Biochemist: What does the binder cover on this target, a phage protein from the Terrabacteria group?

Structural biologist: A mostly greasy surface: helix faces rich in leucine, phenylalanine, methionine and valine, plus the loop at the chain's end. An arginine and a glutamate add charge near the rim. The binder is a small helical protein whose second helix makes most of the contacts. Both the structures and the gains, losses and ties we discuss are computed estimates, not measurements.

Biochemist: Here are the two starting sequences.
Target: MFEANGKKYELKFNLKRIEMIENAMGMPSMPELFKNRGMLSISSLKAYIAYALKEEDGDTFVKPKEGMEMADKLIEESGYLAVNEAVVTAIQRDCPFLFPAD
Starting binder: SEERRRRIIEKYSKRFKKVVRKQGLSEPIAASMFLFILLARREGYSPEEVRNELKEFLEEIAEEDPEFSKNSKKKKEEILEEAEKIFKELKEEN

Backbone model:
């Protein structure tokens, strides 16, 4: 949960948001995370945040330009490791279908 | 069942975090390592390959973390044993 301009935000992923992130980056999402041992480059981390930021109440995703600006602030204020953890935790929570278990 | 997958992932994530924290590393480091473990199953890695990749990661961390560097051989072994165990158990959940 993040606060900005009097509003509360959360990271929310689903198949559509993952697809949008891949299109924006021009590369697959999960292979990058695997290759980098669960860590994202700064540019990738910003894209994941920007397309996953959603107002906590409802289904309103932040527009990509605003999302990028908010991602910059989150990384600068909270630090890389904390923000990377928030992203990977949210992916595991929201997109368990990306991971073989059955 | 997507809900079953979520519960399994959450169970092993919490278990792994406890071991990593006990050895003096932060939860963000544990989260990255755990995601790697999940993805390694998808990529068809062997338990030995998972262990070796995480060993290299922990060695990089030890270079920058003086407290973890103290007695790091034992600390790495505890984390790597748990990682390998979780990886094998995740395969058995199928």
């Amino acid at each position: 949960m993040f606060e900005a301009n009097g509003k509360k935000y959360e990271l929310k992923f689903n198949l559509k948001r993952i697809e949008m992130i891949e299109n924006a980056m021009g590369m697959p999402s999960m292979p990058e995370l695997f290759k980098n041992r669960g860590m994202l480059s700064i540019s990738s981390l910003k894209a994941y945040i920007a397309y996953a930021l959603k107002e906590e109440d409802g289904d309103t995703f932040v527009k990509p330009k605003e999302g990028m600006e908010m991602a910059d602030k989150l990384i600068e204020e909270s630090g890389y490791l904390a923000v990377n953890e928030a992203v990977v935790t949210a992916i595991q929570r929201d997109c368990p279908f990306l991971f073989p278990a059955d | 069942s997507e809900e079953r997958r979520r519960r399994i992932i959450e169970k092993y994530s919490k278990r792994f975090k406890k071991v990593v924290r006990k050895q003096g590393l932060s939860e963000p480091i544990a989260a990255s390592m755990f995601l790697f473990i999940l993805l390694a199953r998808r990529e068809g890695y062997s338990p030995e390959e998972v262990r070796n990749e995480l060993k290299e990661f922990l060695e990089e961390i030890a270079e920058e973390d003086p407290e973890f560097s103290k007695n790091s051989k034992k600390k790495k072994e505890e984390i790597l044993e748990e990682a390998e165990k979780i990886f094998k158990e995740l395969k058995e959940e199928n």
Take Arg5His first. Arg5, on the binder's first helix, rests against the target's Pro96 and Ala101. Does this variant gain or lose predicted affinity compared with the current lead, which is still the starting design?

Structural biologist: Neither; predicted affinity is conserved, and the lead stays as it was. His5 only grazes the target's Pro96 and Phe99. Arg5's contacts were probably not worth much to begin with.

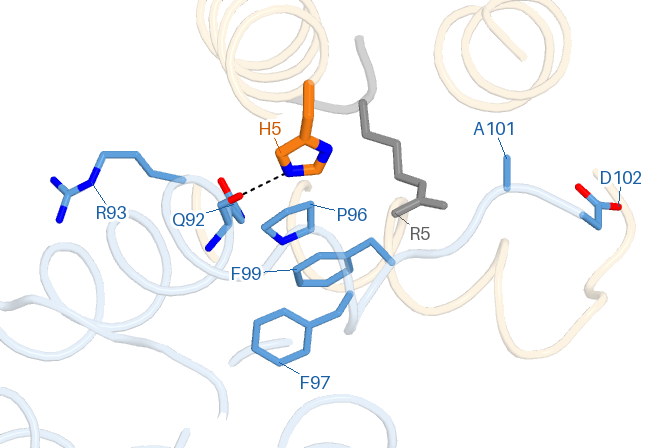
Close-up of Arg5His near the target's Pro96, Phe99 and Ala101, with the old side chain gray, the new one orange and the target's residues blue. In every panel, a dashed line is a polar contact in that particular model; the discussion ignores those that don't recur across predictions.

Biochemist: Next, Ile29Tyr+Glu77Lys. Ile29, on the second helix, makes only slight contact with the target's Leu81, and Glu77, on the fourth, has no steady contact. I hope you don't mind my asking, but does the pair reduce how well the binder is predicted to hold on?

Structural biologist: No, the predicted hold becomes firmer, and both mutations go into the current lead. Tyr29 now lies firmly against Leu81, perhaps because its larger aromatic ring offers more surface. Lys77 still touches nothing steadily, but the two were not tested apart.

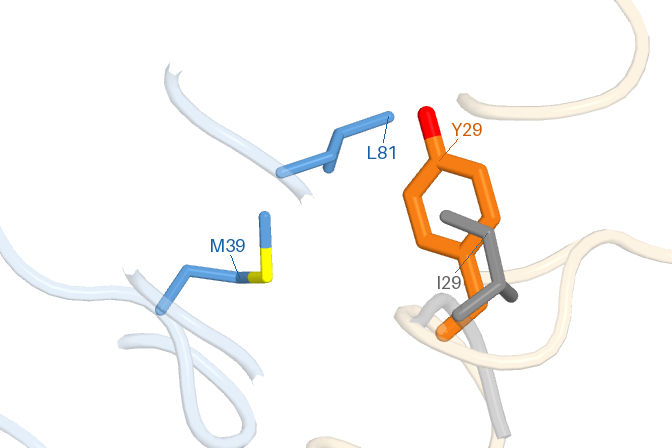
Close-up of Ile29Tyr with the target's Met39 and Leu81.

Biochemist: What about Glu27Asp+Tyr29Gly? Glu27 sits near the target's Glu85, a like charge, and Tyr29 covers Leu81. Does this reduce the binder's predicted affinity?

Structural biologist: Yes, by a wide margin, so the lead is unchanged. The model finds no binding arrangement it can trust, which leaves no new contacts to read. Glycine has no side chain to cover Leu81, a plausible cause, though the pair doesn't separate the two mutations.

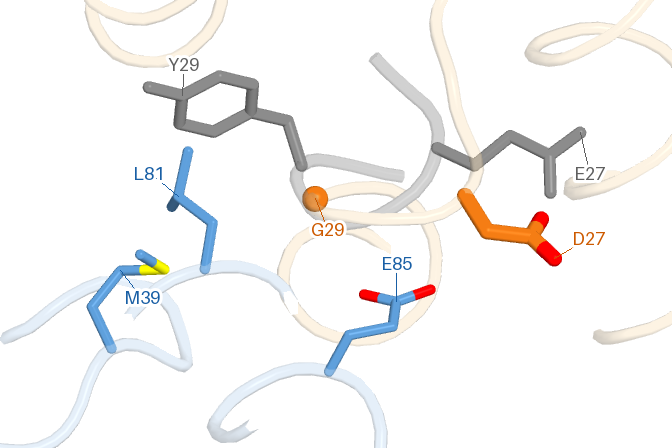
Close-up of Tyr29Gly and Glu27Asp with the target's Met39, Leu81 and Glu85.

Biochemist: Now Phe34Tyr, also on the second helix. The binder's Phe34 lies against the target's Gln92. Tell me whether the swap affects predicted binding.

Structural biologist: It doesn't appear to; the prediction is level with the current lead, which stays. Tyr34 keeps the contact with Gln92, presumably because the aromatic ring is retained.

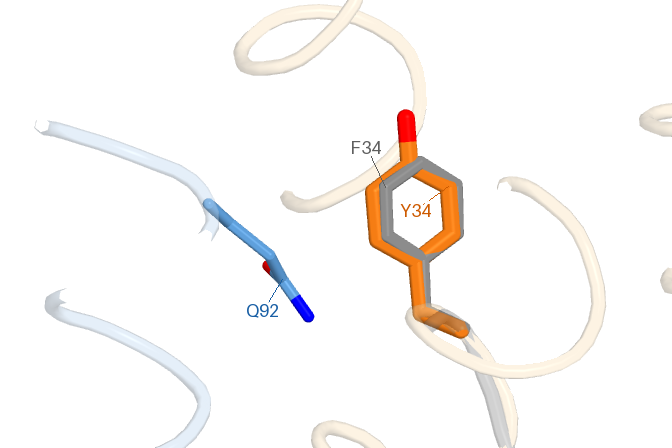
Close-up of Phe34Tyr with the target's Gln92.

Biochemist: Then Phe34Tyr+Leu35Val, starting again from phenylalanine at 34. Leu35 touches the target's Leu33, Val88, Gln92 and Phe99. Would this variant be expected to bind less well than the current lead?

Structural biologist: No, about as well, by the prediction, and the lead doesn't change. Val35 gives up Leu33 and Gln92 but reaches Gly38, while Tyr34 stays on Gln92. Valine is smaller yet still greasy, which may be why little is lost.

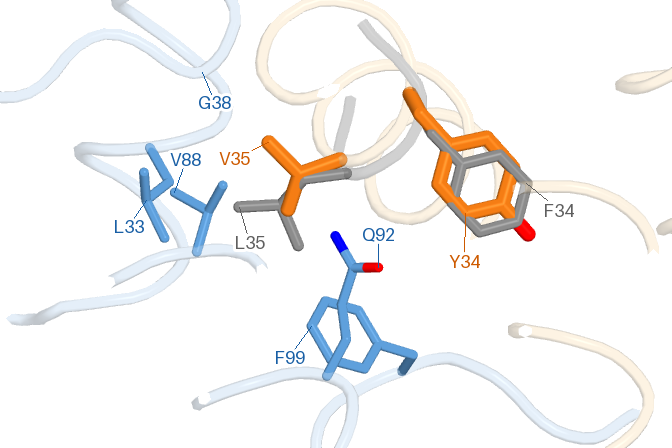
Close-up of Leu35Val and Phe34Tyr with the target's Leu33, Gly38, Val88, Gln92 and Phe99.

Biochemist: Consider Met33His+Glu60Asp. Met33, on the second helix, is only marginally near the target's Arg37; Glu60, on the third, forms a salt bridge with that arginine. Describe the change in predicted affinity.

Structural biologist: Predicted affinity falls steeply, and the lead stands. Asp60 has no steady contact, and His33 is still only marginally near Arg37. Aspartate keeps the charge but is shorter, so it may not reach. Histidine's share of the loss is unknown.

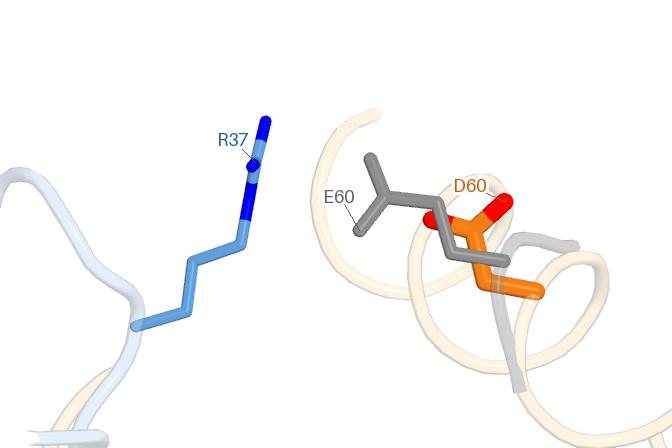
Close-up of Glu60Asp with the target's Arg37.

Biochemist: Back to position 29, with Tyr29Asn alone. Tyr29 lies on the target's Leu81. Does the variant gain or lose predicted affinity against the current lead?

Structural biologist: It loses a great deal of predicted affinity, and the lead keeps Tyr29. Asn29 leaves Leu81 and just brushes the target's Met39. A small polar side chain is likely a poor partner for a greasy leucine.

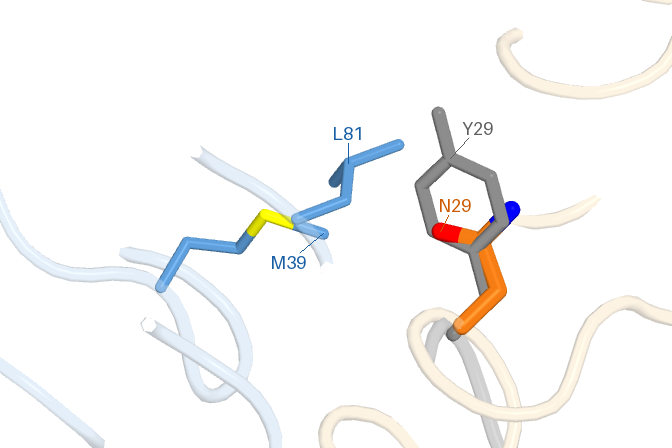
Close-up of Tyr29Asn with the target's Met39 and Leu81.

Biochemist: Leu35Met, then. Leu35 sits mid-interface against the target's Leu33, Val88, Gln92 and Phe99. Does methionine reduce how firmly the binder is predicted to hold?

Structural biologist: No, the predicted hold becomes firmer, and Met35 joins the current lead. It keeps all four contacts and adds Gly38 and Ile91. Methionine's long, flexible, greasy side chain probably suits this pocket.

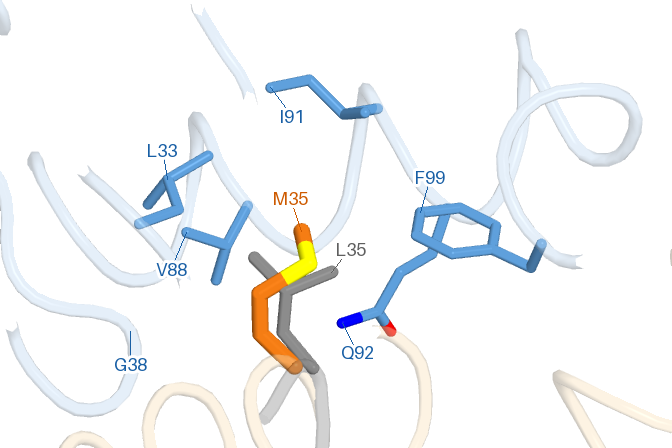
Close-up of Leu35Met with the target's Leu33, Gly38, Val88, Ile91, Gln92 and Phe99.

Biochemist: Now Met35Leu+Asn94Gln. Met35 has the six contacts you just described; Asn94, at the binder's tail end, touches the target's Ala101 and hydrogen-bonds to its backbone. Does the pair reduce predicted affinity?

Structural biologist: Yes, it is predicted to reduce it, plainly but not drastically, so Met35 and Asn94 stay. Leu35 loses Gly38 and Ile91 again, and Gln94 scarcely meets Ala101. Undoing the methionine fits the drop, but what glutamine adds to it is not isolated.

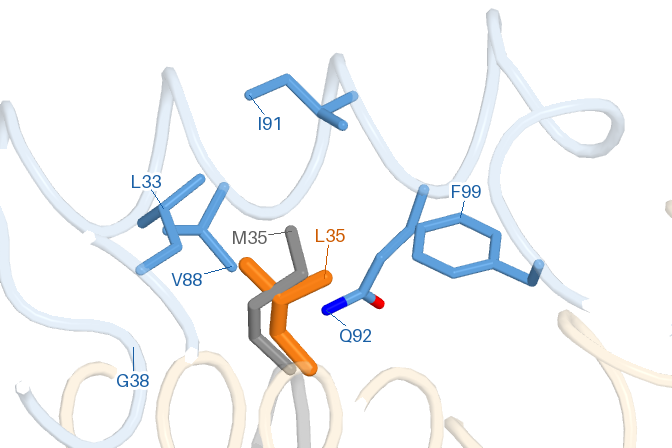
Close-up of Met35Leu with the target's Leu33, Gly38, Val88, Ile91, Gln92 and Phe99.

Biochemist: Ala31Pro comes next. Ala31, within the second helix, rests on the target's Glu85. Tell me whether proline affects predicted binding.

Structural biologist: It seems to: predicted binding weakens severely, and the lead keeps Ala31. Oddly, Pro31 still touches Glu85, adds Val88 and makes a backbone hydrogen bond to Gln92. Local contacts don't explain the loss; proline's poor fit inside a helix may.

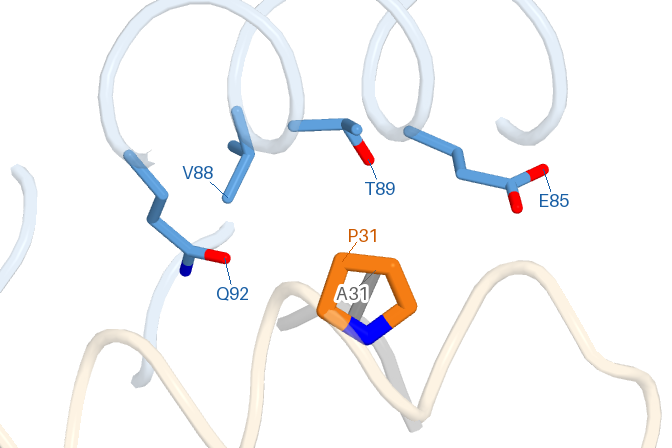
Close-up of Ala31Pro with the target's Glu85, Val88, Thr89 and Gln92.

Biochemist: How about Lys91Leu, on the fourth helix, where the lysine has no steady contact with the target? Would it be expected to bind less well than the current lead?

Structural biologist: No, about as well, according to the prediction, and the lead is unchanged. Leu91 makes no steady contact either, so a neutral result is unsurprising.

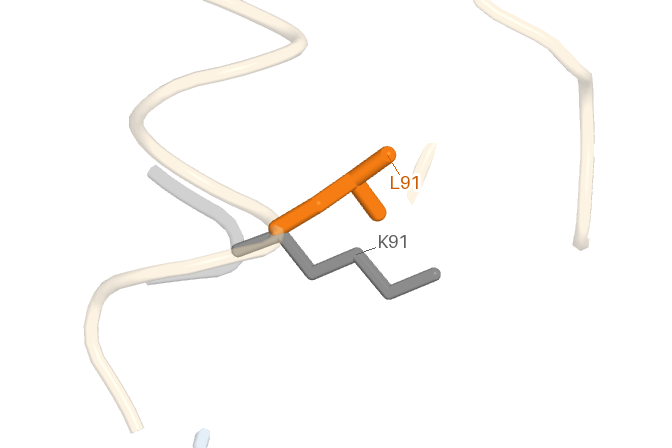
Close-up of Lys91Leu, with no target residue close enough to be drawn.

Biochemist: Next, Met35Tyr+Glu53Thr. Met35 fills the central greasy pocket, and Glu53, on the third helix, has a salt bridge with the target's Arg37. Describe the change in predicted affinity.

Structural biologist: Predicted affinity drops sharply, so neither mutation is kept. No trustworthy complex emerges, and there are no new contacts to interpret. Tyrosine's bulk may not fit the pocket, and threonine cannot supply glutamate's charge; the pair doesn't say which matters more.

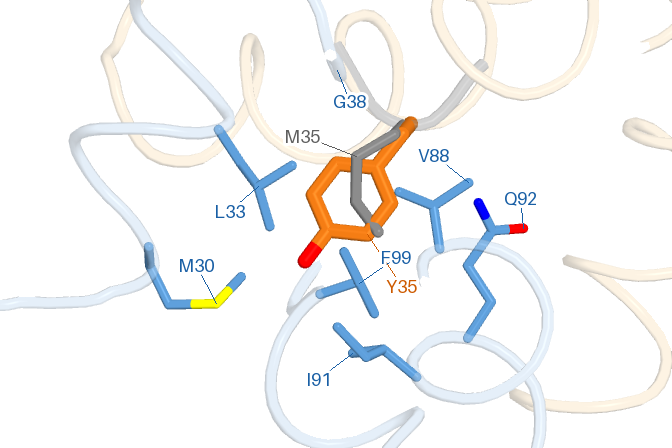
Close-up of Met35Tyr with the target's Met30, Leu33, Gly38, Val88, Ile91, Gln92 and Phe99.

Biochemist: And Glu53Gln by itself, replacing the same salt bridge to Arg37? Does it gain or lose predicted affinity relative to the current lead?

Structural biologist: Neither; predicted affinity is conserved, and the lead retains Glu53. Gln53 forms a hydrogen bond to Arg37 instead. That polar contact, with Glu56 and Glu60 still nearby, may make up for the missing charge.

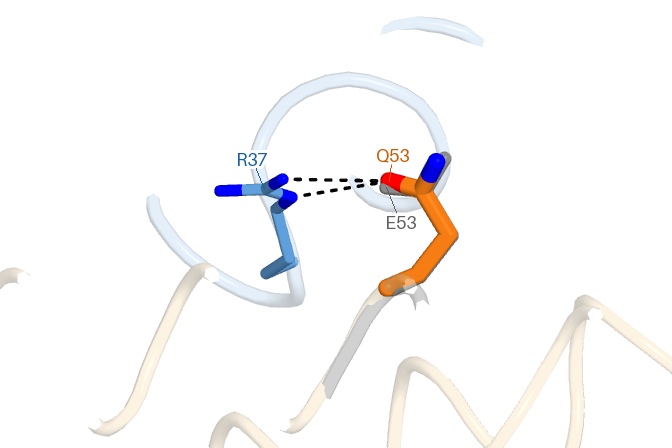
Close-up of Glu53Gln with the target's Arg37.

Biochemist: Glu56Met is similar: Glu56, also on the third helix, pairs with the target's Arg37. Does losing that charge reduce the predicted hold?

Structural biologist: No, the predicted hold is unaffected, and the lead stays put. Met56 hardly meets Arg37, so the salt bridge is gone. The remaining acids, Glu53 and Glu60, may be enough for that arginine.

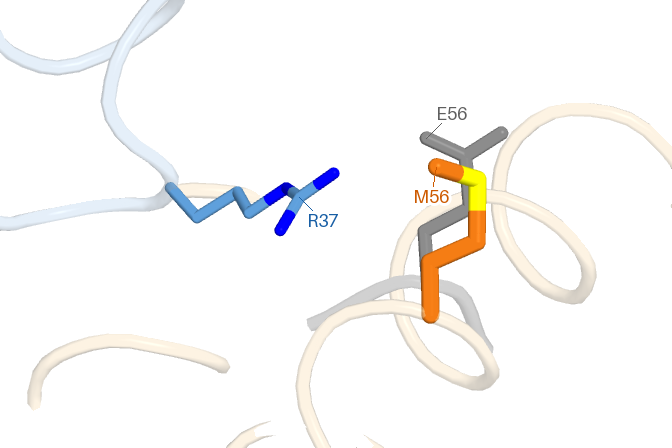
Close-up of Glu56Met with the target's Arg37.

Biochemist: Let's try Arg6Asp+Ala40Val. In the current lead, Arg6, on the first helix, lightly touches the target's Arg93 and Pro96, and Ala40, on the second, is just within reach of the target's Phe34. Does the pair reduce predicted affinity?

Structural biologist: Yes, the computed reduction is large, and the lead is unchanged. The model doesn't settle on a reliable complex. The light contacts of the old residues don't explain so big a loss, and neither mutation can be singled out.

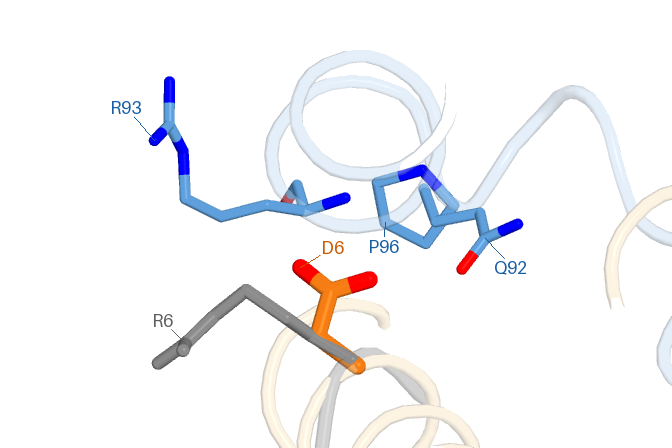
Close-up of Arg6Asp, laid onto the earlier design's pose, with the target's Gln92, Arg93 and Pro96.

Biochemist: Ala31Leu+Ala40Tyr enlarges two alanines on the second helix. Ala31 rests on the target's Glu85, and Ala40 lies at the edge of its Phe34. Tell me whether this affects predicted binding.

Structural biologist: It seems to: predicted binding weakens heavily, and both alanines stay. Again there is no dependable complex to examine. Added bulk where the helix meets the target is a reasonable suspect, but at which position remains open.

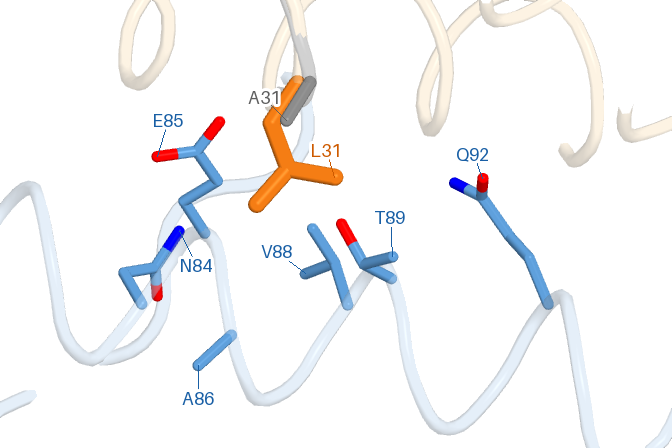
Close-up of Ala31Leu, laid onto the earlier design's pose, with the target's Asn84, Glu85, Ala86, Val88, Thr89 and Gln92.

Biochemist: Met35Ala goes the other way, shrinking the side chain that touches the target's Leu33, Gly38, Val88, Ile91, Gln92 and Phe99. Would it be expected to bind less well than the current lead?

Structural biologist: Yes, far less well, by the prediction, so Met35 remains. Ala35 keeps only Leu33. The small side chain probably leaves much of the pocket unfilled.

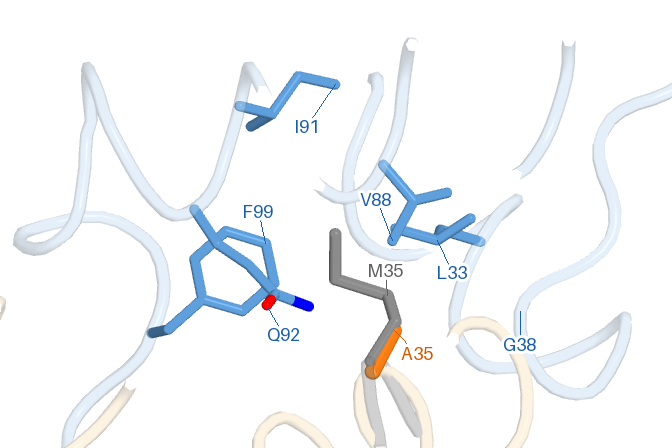
Close-up of Met35Ala with the target's Leu33, Gly38, Val88, Ile91, Gln92 and Phe99.

Biochemist: Now Arg5Met+Ser32Ala. Arg5 lies on the target's Pro96 and Ala101. Ser32, on the second helix, touches Gly38 and Met39 and hydrogen-bonds to Gly38's backbone and to Asn84. Describe the change in predicted affinity.

Structural biologist: Predicted affinity rises, and both mutations enter the lead. Met5 keeps Pro96, while Ala32 keeps Gly38 and Met39 but loses both hydrogen bonds. Greasier side chains may suit these greasy neighbors better, though the pair doesn't show which one helps.

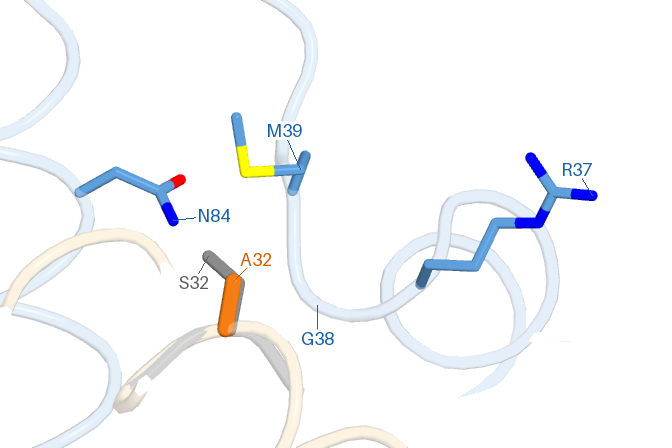
Close-up of Ser32Ala with the target's Arg37, Gly38, Met39 and Asn84.

Biochemist: So where does the lead end up?

Structural biologist: That variant is the overall best, predicted to bind far better than the start. It carries Arg5Met, Ile29Tyr, Ser32Ala, Leu35Met and Glu77Lys.
Final binder: SEERMRRIIEKYSKRFKKVVRKQGLSEPYAAAMFMFILLARREGYSPEEVRNELKEFLEEIAEEDPEFSKNSKKKKKEILEEAEKIFKELKEEN

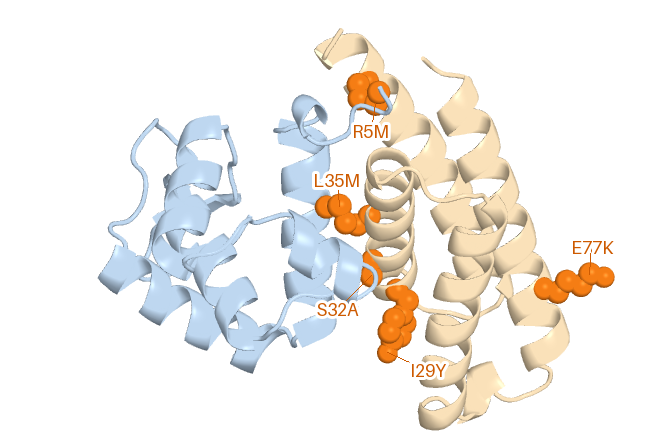
The whole final complex, target pale blue and binder pale orange, with the side chains that differ from the start as orange spheres.

Biochemist: What does this target want from a binder, then?

Structural biologist: Above all, the predictions favor a long, greasy side chain at position 35, in the pocket lined by the target's Leu33, Val88, Ile91 and Phe99. Methionine does best there, leucine is second to it, and alanine is far too small. Tyrosine failed only alongside another mutation, so it is a caution rather than a rule.

At 29, they favor tyrosine over Leu81 and disfavor asparagine; glycine also looks poor, though it was tested in a pair. Position 34 accepts phenylalanine or tyrosine beside Gln92. At 31, keep alanine: proline is heavily penalized, and leucine is suspect.

Around the target's Arg37, the predictions favor a cluster of acids at 53, 56 and 60. Replacing 53 with glutamine or 56 with methionine is tolerated singly; shortening 60 to aspartate is risky, but that evidence comes from a pair. Methionine at 5 and alanine at 32 are favored together, with their separate shares unknown. Positions 6 and 40 are best left alone until each is tested by itself.